# Editing a minibinder against ureidoglycolate hydrolase

The surface covered by our binder, on ureidoglycolate hydrolase from a Bacillota bacterium, had two parts: an exposed strand edge bearing charged side chains, and a hydrophobic patch beside it. The 88-residue binder paired its first strand with that edge and laid its second helix across the patch.

Target sequence: MRVNPAEALGSLGKVYRMPGDIAGEVDAVKRAWAIGVFSGATGEDEVEVKIISVEDVEKTYEKLELHGSSPQIYAVLSGSVAVPAASELDDKVVEFYEVREGEAILVNAKVWHGGAVGIDVPAKVVVVLKKGTGEGDTKKMPLSSSVTFTKCGGGAIR

Starting binder: SVTIEIRVPAGNASRLADVVSSVAAYLSSSGGDDDDDDVVDMEMSKERDDDGDGDMVVARLRFRSRSDARIILVILQLIMILRRIFSS

Modelled complex:
Amino acid sequence: MRVNPAEALGSLGKVYRMPGDIAGEVDAVKRAWAIGVFSGATGEDEVEVKIISVEDVEKTYEKLELHGSSPQIYAVLSGSVAVPAASELDDKVVEFYEVREGEAILVNAKVWHGGAVGIDVPAKVVVVLKKGTGEGDTKKMPLSSSVTFTKCGGGAIR
Amino acid sequence: SVTIEIRVPAGNASRLADVVSSVAAYLSSSGGDDDDDDVVDMEMSKERDDDGDGDMVVARLRFRSRSDARIILVILQLIMILRRIFSS
Repeated sequence: MRVNPAEALGSLGKVYRMPGDIAGEVDAVKRAWAIGVFSGATGEDEVEVKIISVEDVEKTYEKLELHGSSPQIYAVLSGSVAVPAASELDDKVVEFYEVREGEAILVNAKVWHGGAVGIDVPAKVVVVLKKGTGEGDTKKMPLSSSVTFTKCGGGAIR
Repeated sequence: SVTIEIRVPAGNASRLADVVSSVAAYLSSSGGDDDDDDVVDMEMSKERDDDGDGDMVVARLRFRSRSDARIILVILQLIMILRRIFSS
């Protein structure tokens, strides 16, 4: 199994460590959010903040999703998760990024990604999106081959 | 104006009320020097979620300000409040 540190997102997104780290990142966060959430591209200025429970069981991704105008934040309240992301819709370039308790990542708009999966333990995650993105601004497309994240000790299959 | 909608699984109404109270306290303590942050409306409701997440309790916080930097800081602080209340 290979899980990259969140910092390896590179141009696909940003990483934040809470508390303390965020004050110095205001300009970067502002640009990412202005592009996706607060720029008014869809005509409504609403932000959805949702808490989900994420299981640490094997997860197979046959599809990824992409949002046209909203970034997606994954903020980990407890546990740790892996998040798949890719610059293109190709199973060979999909990488998993670890987001630890007290960390958050922002995945840029127009980056392929999937739902979080827990690493070794269940996790609680905050997901932040522009409201309406799930309903009207999501492209969900099949990978050329599925990608599976499995529990630690079993390794990633594929 | 900007609206922040906080959605949590049903059964968390008291925790969500604590989150709303904590956000209000944060805004009072940090926003006293800047009048663009004020929350002008807060309401809670129960909603059905078609995403398969089940029933939700929802708080809606409406802000006068459209300053992206201020709203982003509020969202980040909200995440910290959520961490404190929901991860314990």

All structures and outcomes here were computed, not measured. Each mutant was built on, and compared with, the best design so far, called the baseline. Residues belong to the binder unless marked as the target's.

## Ile79→Gln

In our computational screen, Ile79→Gln was predicted to weaken binding greatly. Ile79, in the second helix, had rested against target Met18; with glutamine, no reliable binding arrangement emerged. A polar amide probably suited this greasy spot poorly.

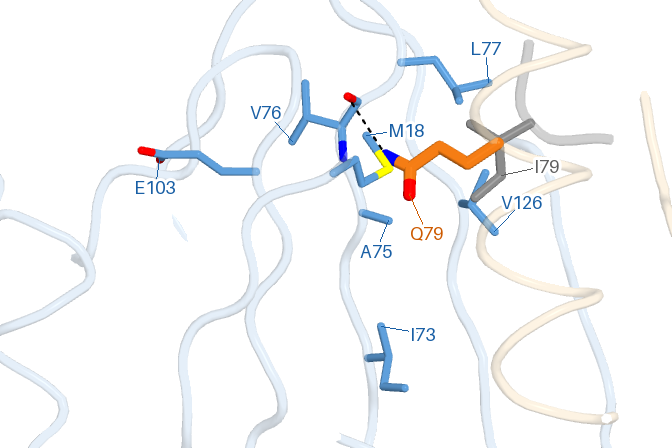
Ile79→Gln near target Met18, Leu77 and Val126, with the old side chain gray, the new one orange and target residues blue. These views use one predicted model apiece and draw its polar contacts as dashes; the description keeps to bonds found in a majority of the models.

## Val2→Tyr/Leu73→Glu

When introduced, Val2→Tyr/Leu73→Glu improved predicted binding and became the baseline. On the first strand, Val2 had grazed target Asp45, whereas the larger tyrosine lay against target Asp45 and Val47. In the helix, Leu73 had brushed target Val26, and glutamate found no steady partner. Tyrosine's reach may have helped, but neither edit was tried alone.

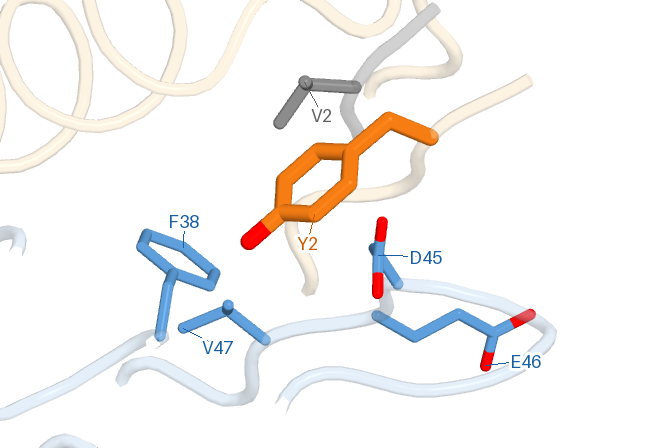
Val2→Tyr beside target Asp45 and Val47.

## Met80→Ala/Phe86→Ile

On a quick computational pass, Met80→Ala/Phe86→Ile seemed to hurt binding badly. Both helix positions lost their hydrophobic partners, target Pro19 and Ile51 respectively. The binder docked differently, with Ile86 against target Pro71 and Lys130.

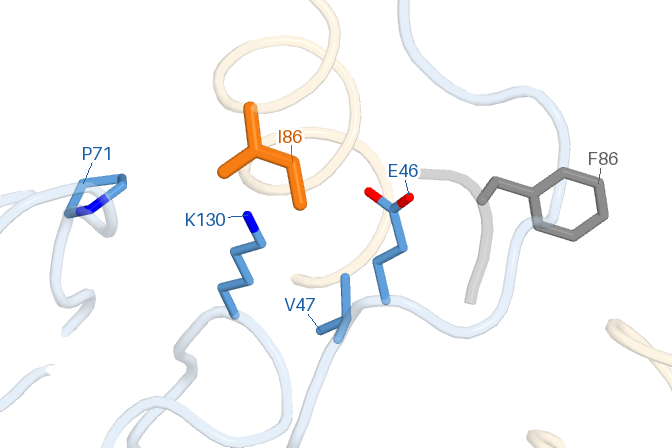
Phe86→Ile near target Pro71 and Lys130, with the old binder laid onto the new pose.

## Met80→Ser/Phe86→Leu

If tested, Met80→Ser/Phe86→Leu was expected to come out behind the baseline. The binder again sat differently, Ser80 skimming target Val37 and Leu86 meeting target Asp45 and Lys130. One or both of the larger original side chains probably helped seat the helix.

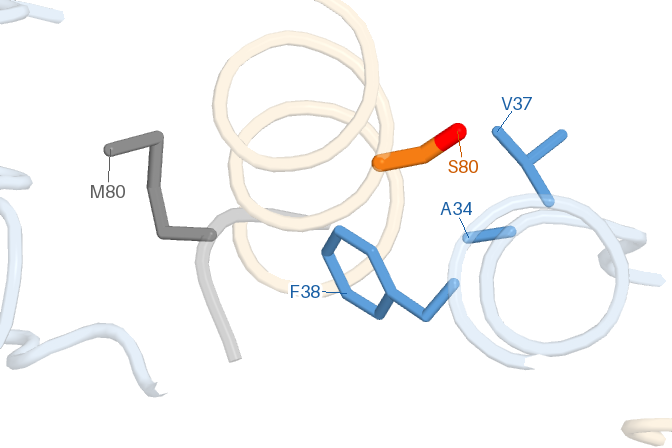
Met80→Ser near target Val37, with the old binder laid onto the new pose.

## Arg7→Trp/Arg60→Glu

Arg7→Trp/Arg60→Glu was expected to leave affinity about intact. Tryptophan preserved the first strand's backbone hydrogen bonds to target Val49 and Ile51. On the third strand, Glu60 turned a like-charge encounter with target Lys131 into a salt bridge. Lost helix contacts may have offset that, and the baseline stayed.

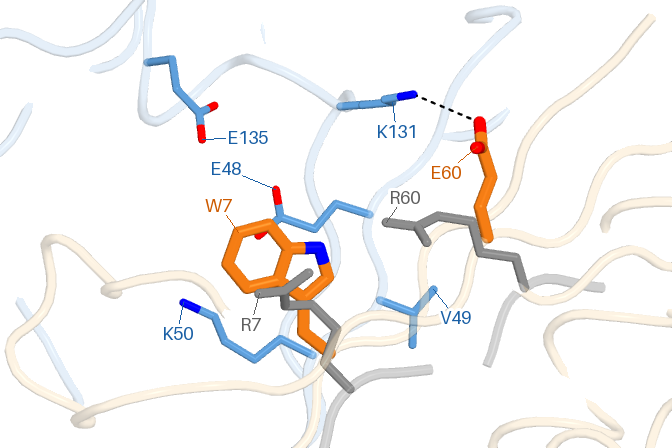
Arg7→Trp/Arg60→Glu with target Glu48, Lys50 and Lys131.

## Ile75→Val/Leu76→Phe

Our screen predicted that Ile75→Val/Leu76→Phe would strengthen binding, and both helix edits were carried forward. Position 75 moved from target Val47 to target Val128. Position 76 traded target Lys30 and Trp33 for target Tyr16, Ile22 and Ile73. A smaller side chain beside a larger aromatic one may have fitted the patch better.

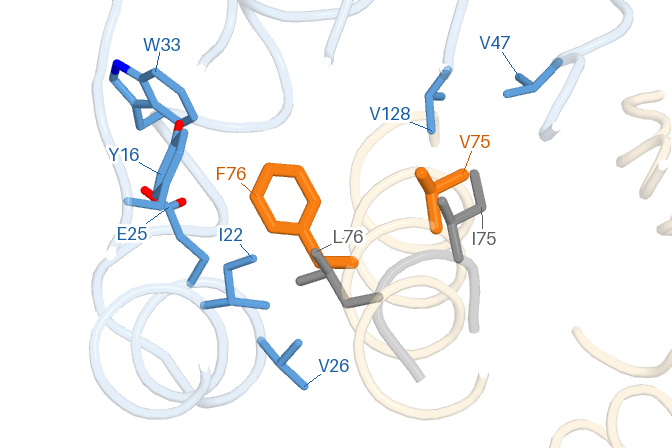
Ile75→Val/Leu76→Phe among target Tyr16, Ile22, Trp33 and Val128.

## Glu73→Leu/Arg83→Tyr

Introduced into the helix, Glu73→Leu/Arg83→Tyr severely impaired modelled binding. In this baseline, Glu73 had formed a salt bridge with target Arg31, while Arg83 touched target Leu77 and hydrogen-bonded to the backbone of target Met18. The mutant could not be placed reliably, so the cause remained uncertain.

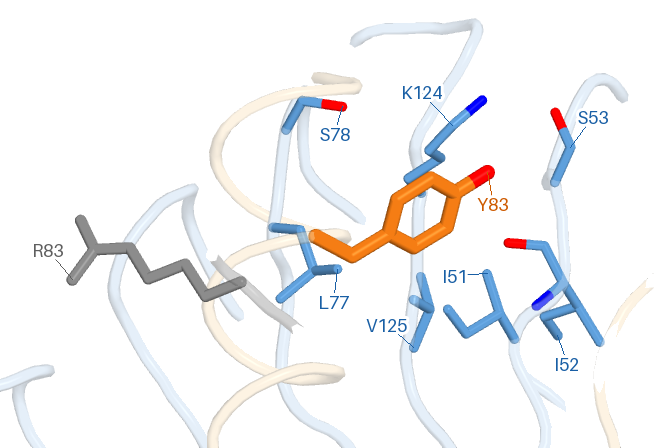
Arg83→Tyr near target Leu77 and Lys124, with the mutant laid onto the earlier pose.

## Glu5→Lys/Phe86→Leu

At first look, the prediction for Glu5→Lys/Phe86→Leu was much weaker binding. Glu5 had sat near target Glu46 and Glu48, seemingly good company for lysine. Yet the binder relocated, position 5 lost its strand pairing, and position 86 left target Ile51. The damage could not be assigned to either edit.

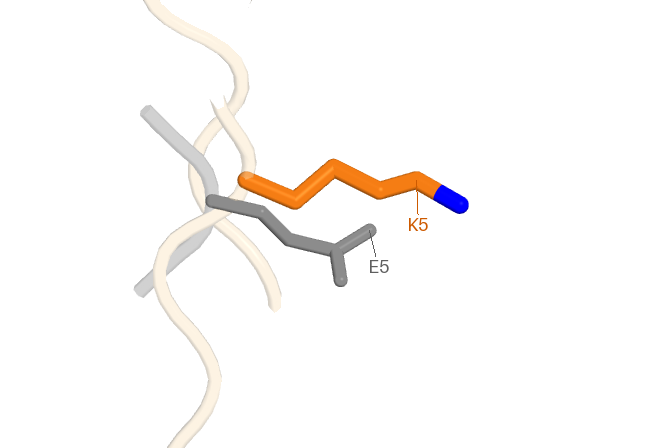
Glu5→Lys, with the old binder laid onto the new pose and no target residue close enough to draw.

## Val75→Arg

Put to a test, Val75→Arg was expected to trail the baseline. Valine had nestled against target Val128; arginine only grazed target Phe38, and the binder shifted. This hydrophobic site probably had little tolerance for a long, charged side chain.

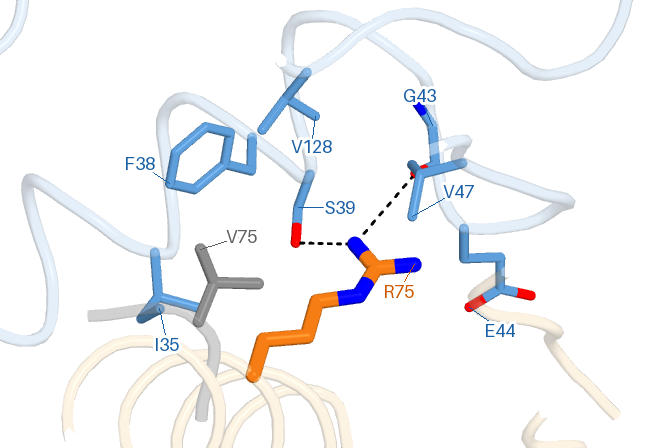
Val75→Arg near target Phe38 and Val128.

## Ile72→Asp

Ile72→Asp was expected to raise affinity, and it joined the baseline. Isoleucine, early in the second helix, had simply leaned on target Phe38. Aspartate kept that contact and hydrogen-bonded to the backbone of target Gly36, Val37, Phe38 and Ser39, plus that serine's side chain. The loop apparently offered a cradle of hydrogen-bond donors, which a carboxylate could use and a hydrocarbon could not.

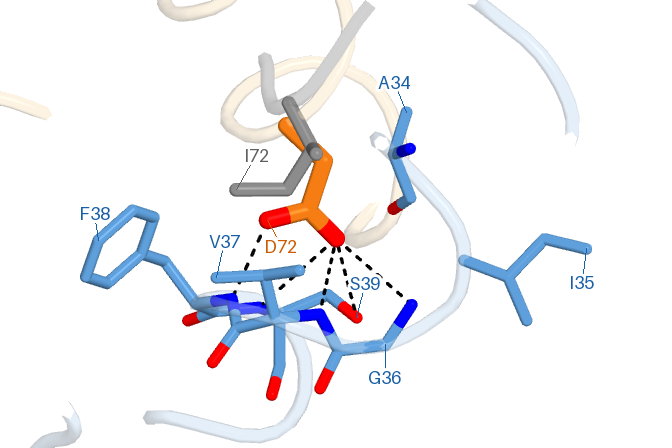
Ile72→Asp beside target residues Ala34 through Ser39.

## Arg7→Ile/Phe86→Leu

In the screen, Arg7→Ile/Phe86→Leu was predicted to weaken binding. Ile7 kept the strand pairing and Leu86 still met target Ile51, so the local contacts explained little. Elsewhere, loop residue Asp49 stopped resting against target Lys50.

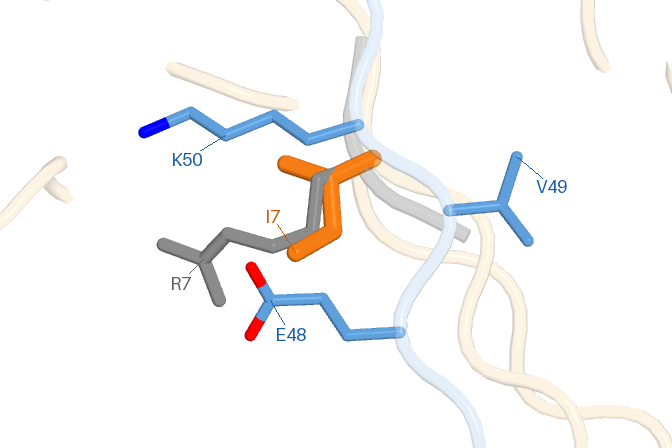
Arg7→Ile with target Glu48, Val49 and Lys50.

## Glu5→Thr/Arg83→Phe

Once introduced, Glu5→Thr/Arg83→Phe had no clear effect on predicted binding and was not kept. Threonine preserved the strand pairing, exchanging a salt bridge with target Lys131 for a hydrogen bond to target Glu46. Phe83 gave up a hydrogen bond to the backbone of target Pro19 but spread over a patch including target Met18, Ala75 and Leu77. These trades may have cancelled.

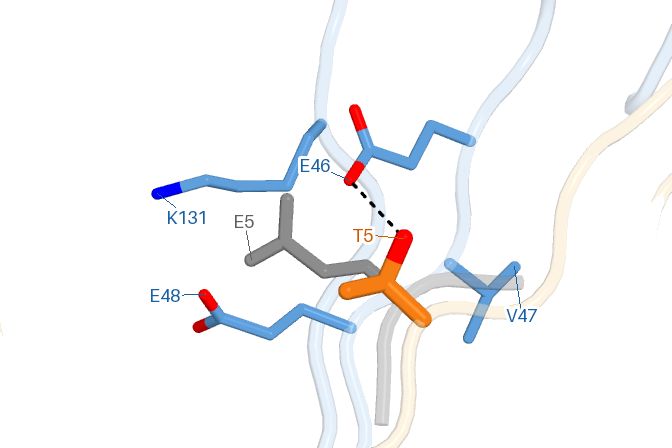
Glu5→Thr with target Glu46, Glu48 and Lys131.

## Asp72→Glu/Leu82→Arg

A quick computed look suggested that Asp72→Glu/Leu82→Arg hurt binding severely. Glutamate, one carbon longer, lost aspartate's hydrogen bonds to the target loop. Position 82 left target Val126 for target Leu77, bringing charge onto the hydrophobic patch. The binder shifted and Thr3 lost its original strand pairing; either edit could have been responsible.

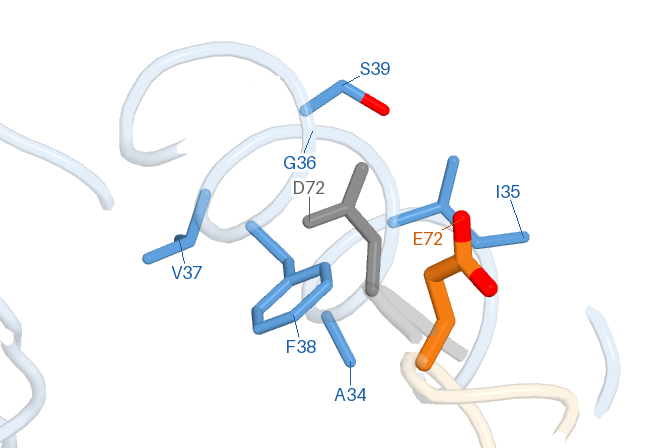
Asp72→Glu beside target residues Ala34 through Ser39.

## Ser1→Gly/Glu5→Thr

If tested, Ser1→Gly/Glu5→Thr was expected to finish level with the baseline, which stayed. The first residue hardly reached the target in either form. Thr5 again held its backbone bonds to target Val47 and Val49, suggesting that these mattered more than glutamate's charge.

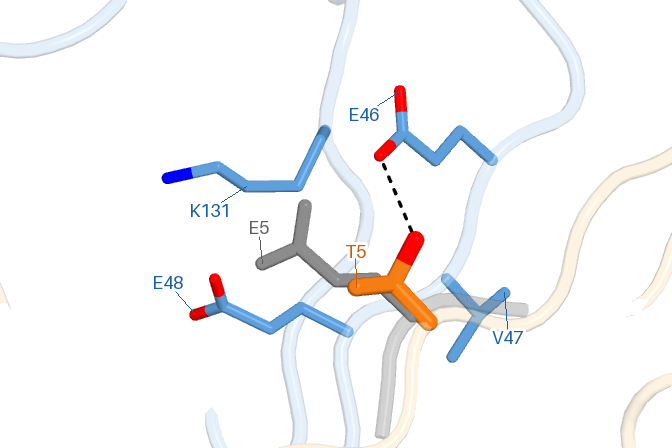
Glu5→Thr beside target Glu46, Val47 and Glu48.

## Val8→Ile

Val8→Ile was expected to leave affinity essentially intact and was not retained. Both side chains sat against target Ile51 from the first strand, and the extra carbon found no new partner.

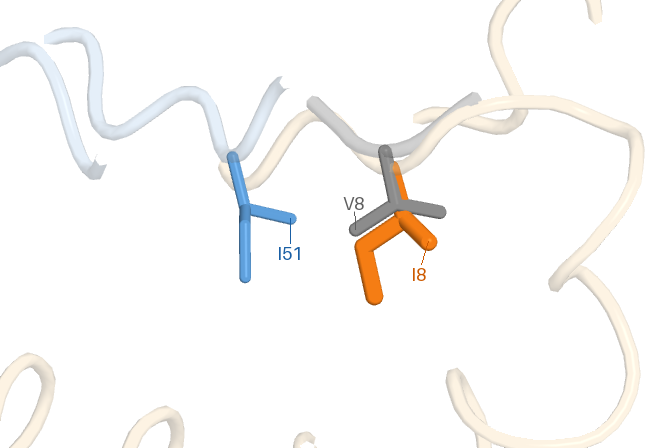
Val8→Ile next to target Ile51.

## Glu73→Gln/Arg83→Lys

Our screen predicted about the same binding for Glu73→Gln/Arg83→Lys, so the baseline held. Position 73 let go of target Lys30, while Lys83 stayed on target Leu77 without arginine's hydrogen bond to target Pro19. Neither lost contact appeared essential.

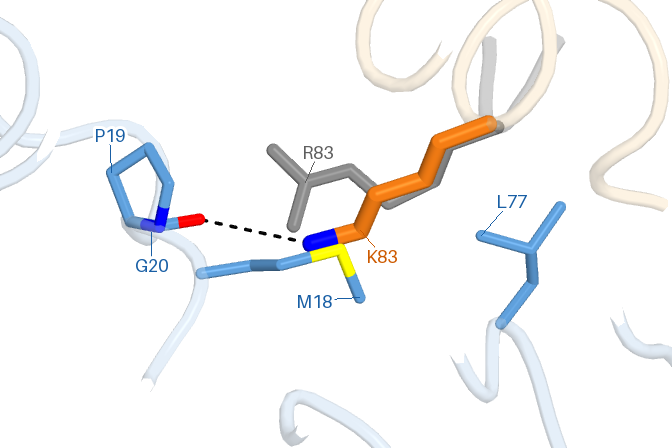
Arg83→Lys near target Pro19 and Leu77.

## Met80→Asn/Leu82→Ala

When introduced, Met80→Asn/Leu82→Ala made little difference to modelled binding and was not adopted. Asparagine maintained methionine's contact with target Pro19. Alanine only skimmed target Val126, where leucine had packed, suggesting that bulk at position 82 was dispensable.

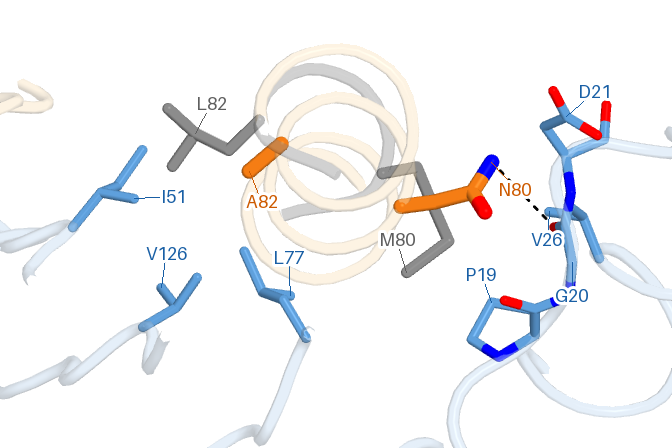
Met80→Asn/Leu82→Ala with target Pro19, Ile51, Leu77 and Val126.

## Val2→Tyr/Ile72→Asp/Leu73→Glu/Ile75→Val/Leu76→Phe

The best design carried these five edits and was predicted to bind far better than the start, with a confidently modelled interface.

Final binder: SYTIEIRVPAGNASRLADVVSSVAAYLSSSGGDDDDDDVVDMEMSKERDDDGDGDMVVARLRFRSRSDARIDEVVFQLIMILRRIFSS

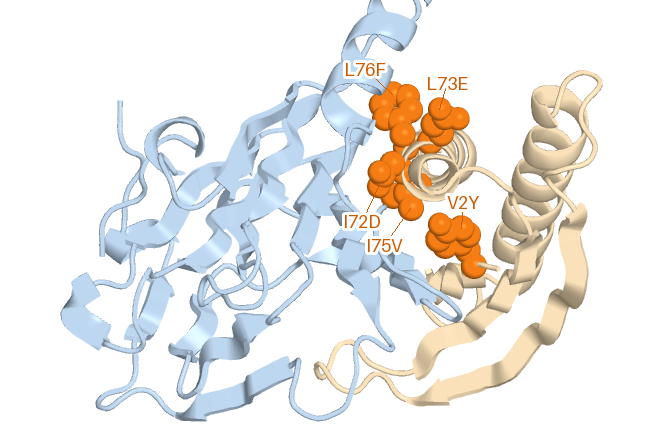
The final complex, with the target pale blue, the binder pale orange and side chains that differ from the start as orange spheres.

So what did this target want? The predictions favored a strand paired through positions 3, 5 and 7 with the target's edge from Asp45 to Ile51. Side chains there had some freedom, with threonine tolerated at 5 and tryptophan at 7. Tyrosine at 2 came in a favorable pair, and acidic loop residues met target Lys50.

On the helix, they favored aspartate at 72, the only gain traced to a single edit, bonding to the target loop from Gly36 to Ser39. Beyond it they favored a hydrophobic face: small Val75 against target Phe38 and Val128, aromatic Phe76 and aliphatic Ile79 ending up against target Trp33, and Phe86 on target Ile51. Positions 73, 80, 82 and 83 accepted some substitutions.

The predictions argued against glutamine at 79 and arginine at 75. Less certainly, because those edits came in pairs, they also argued against lengthening Asp72, putting a charge at 82, or replacing the ring of Phe86.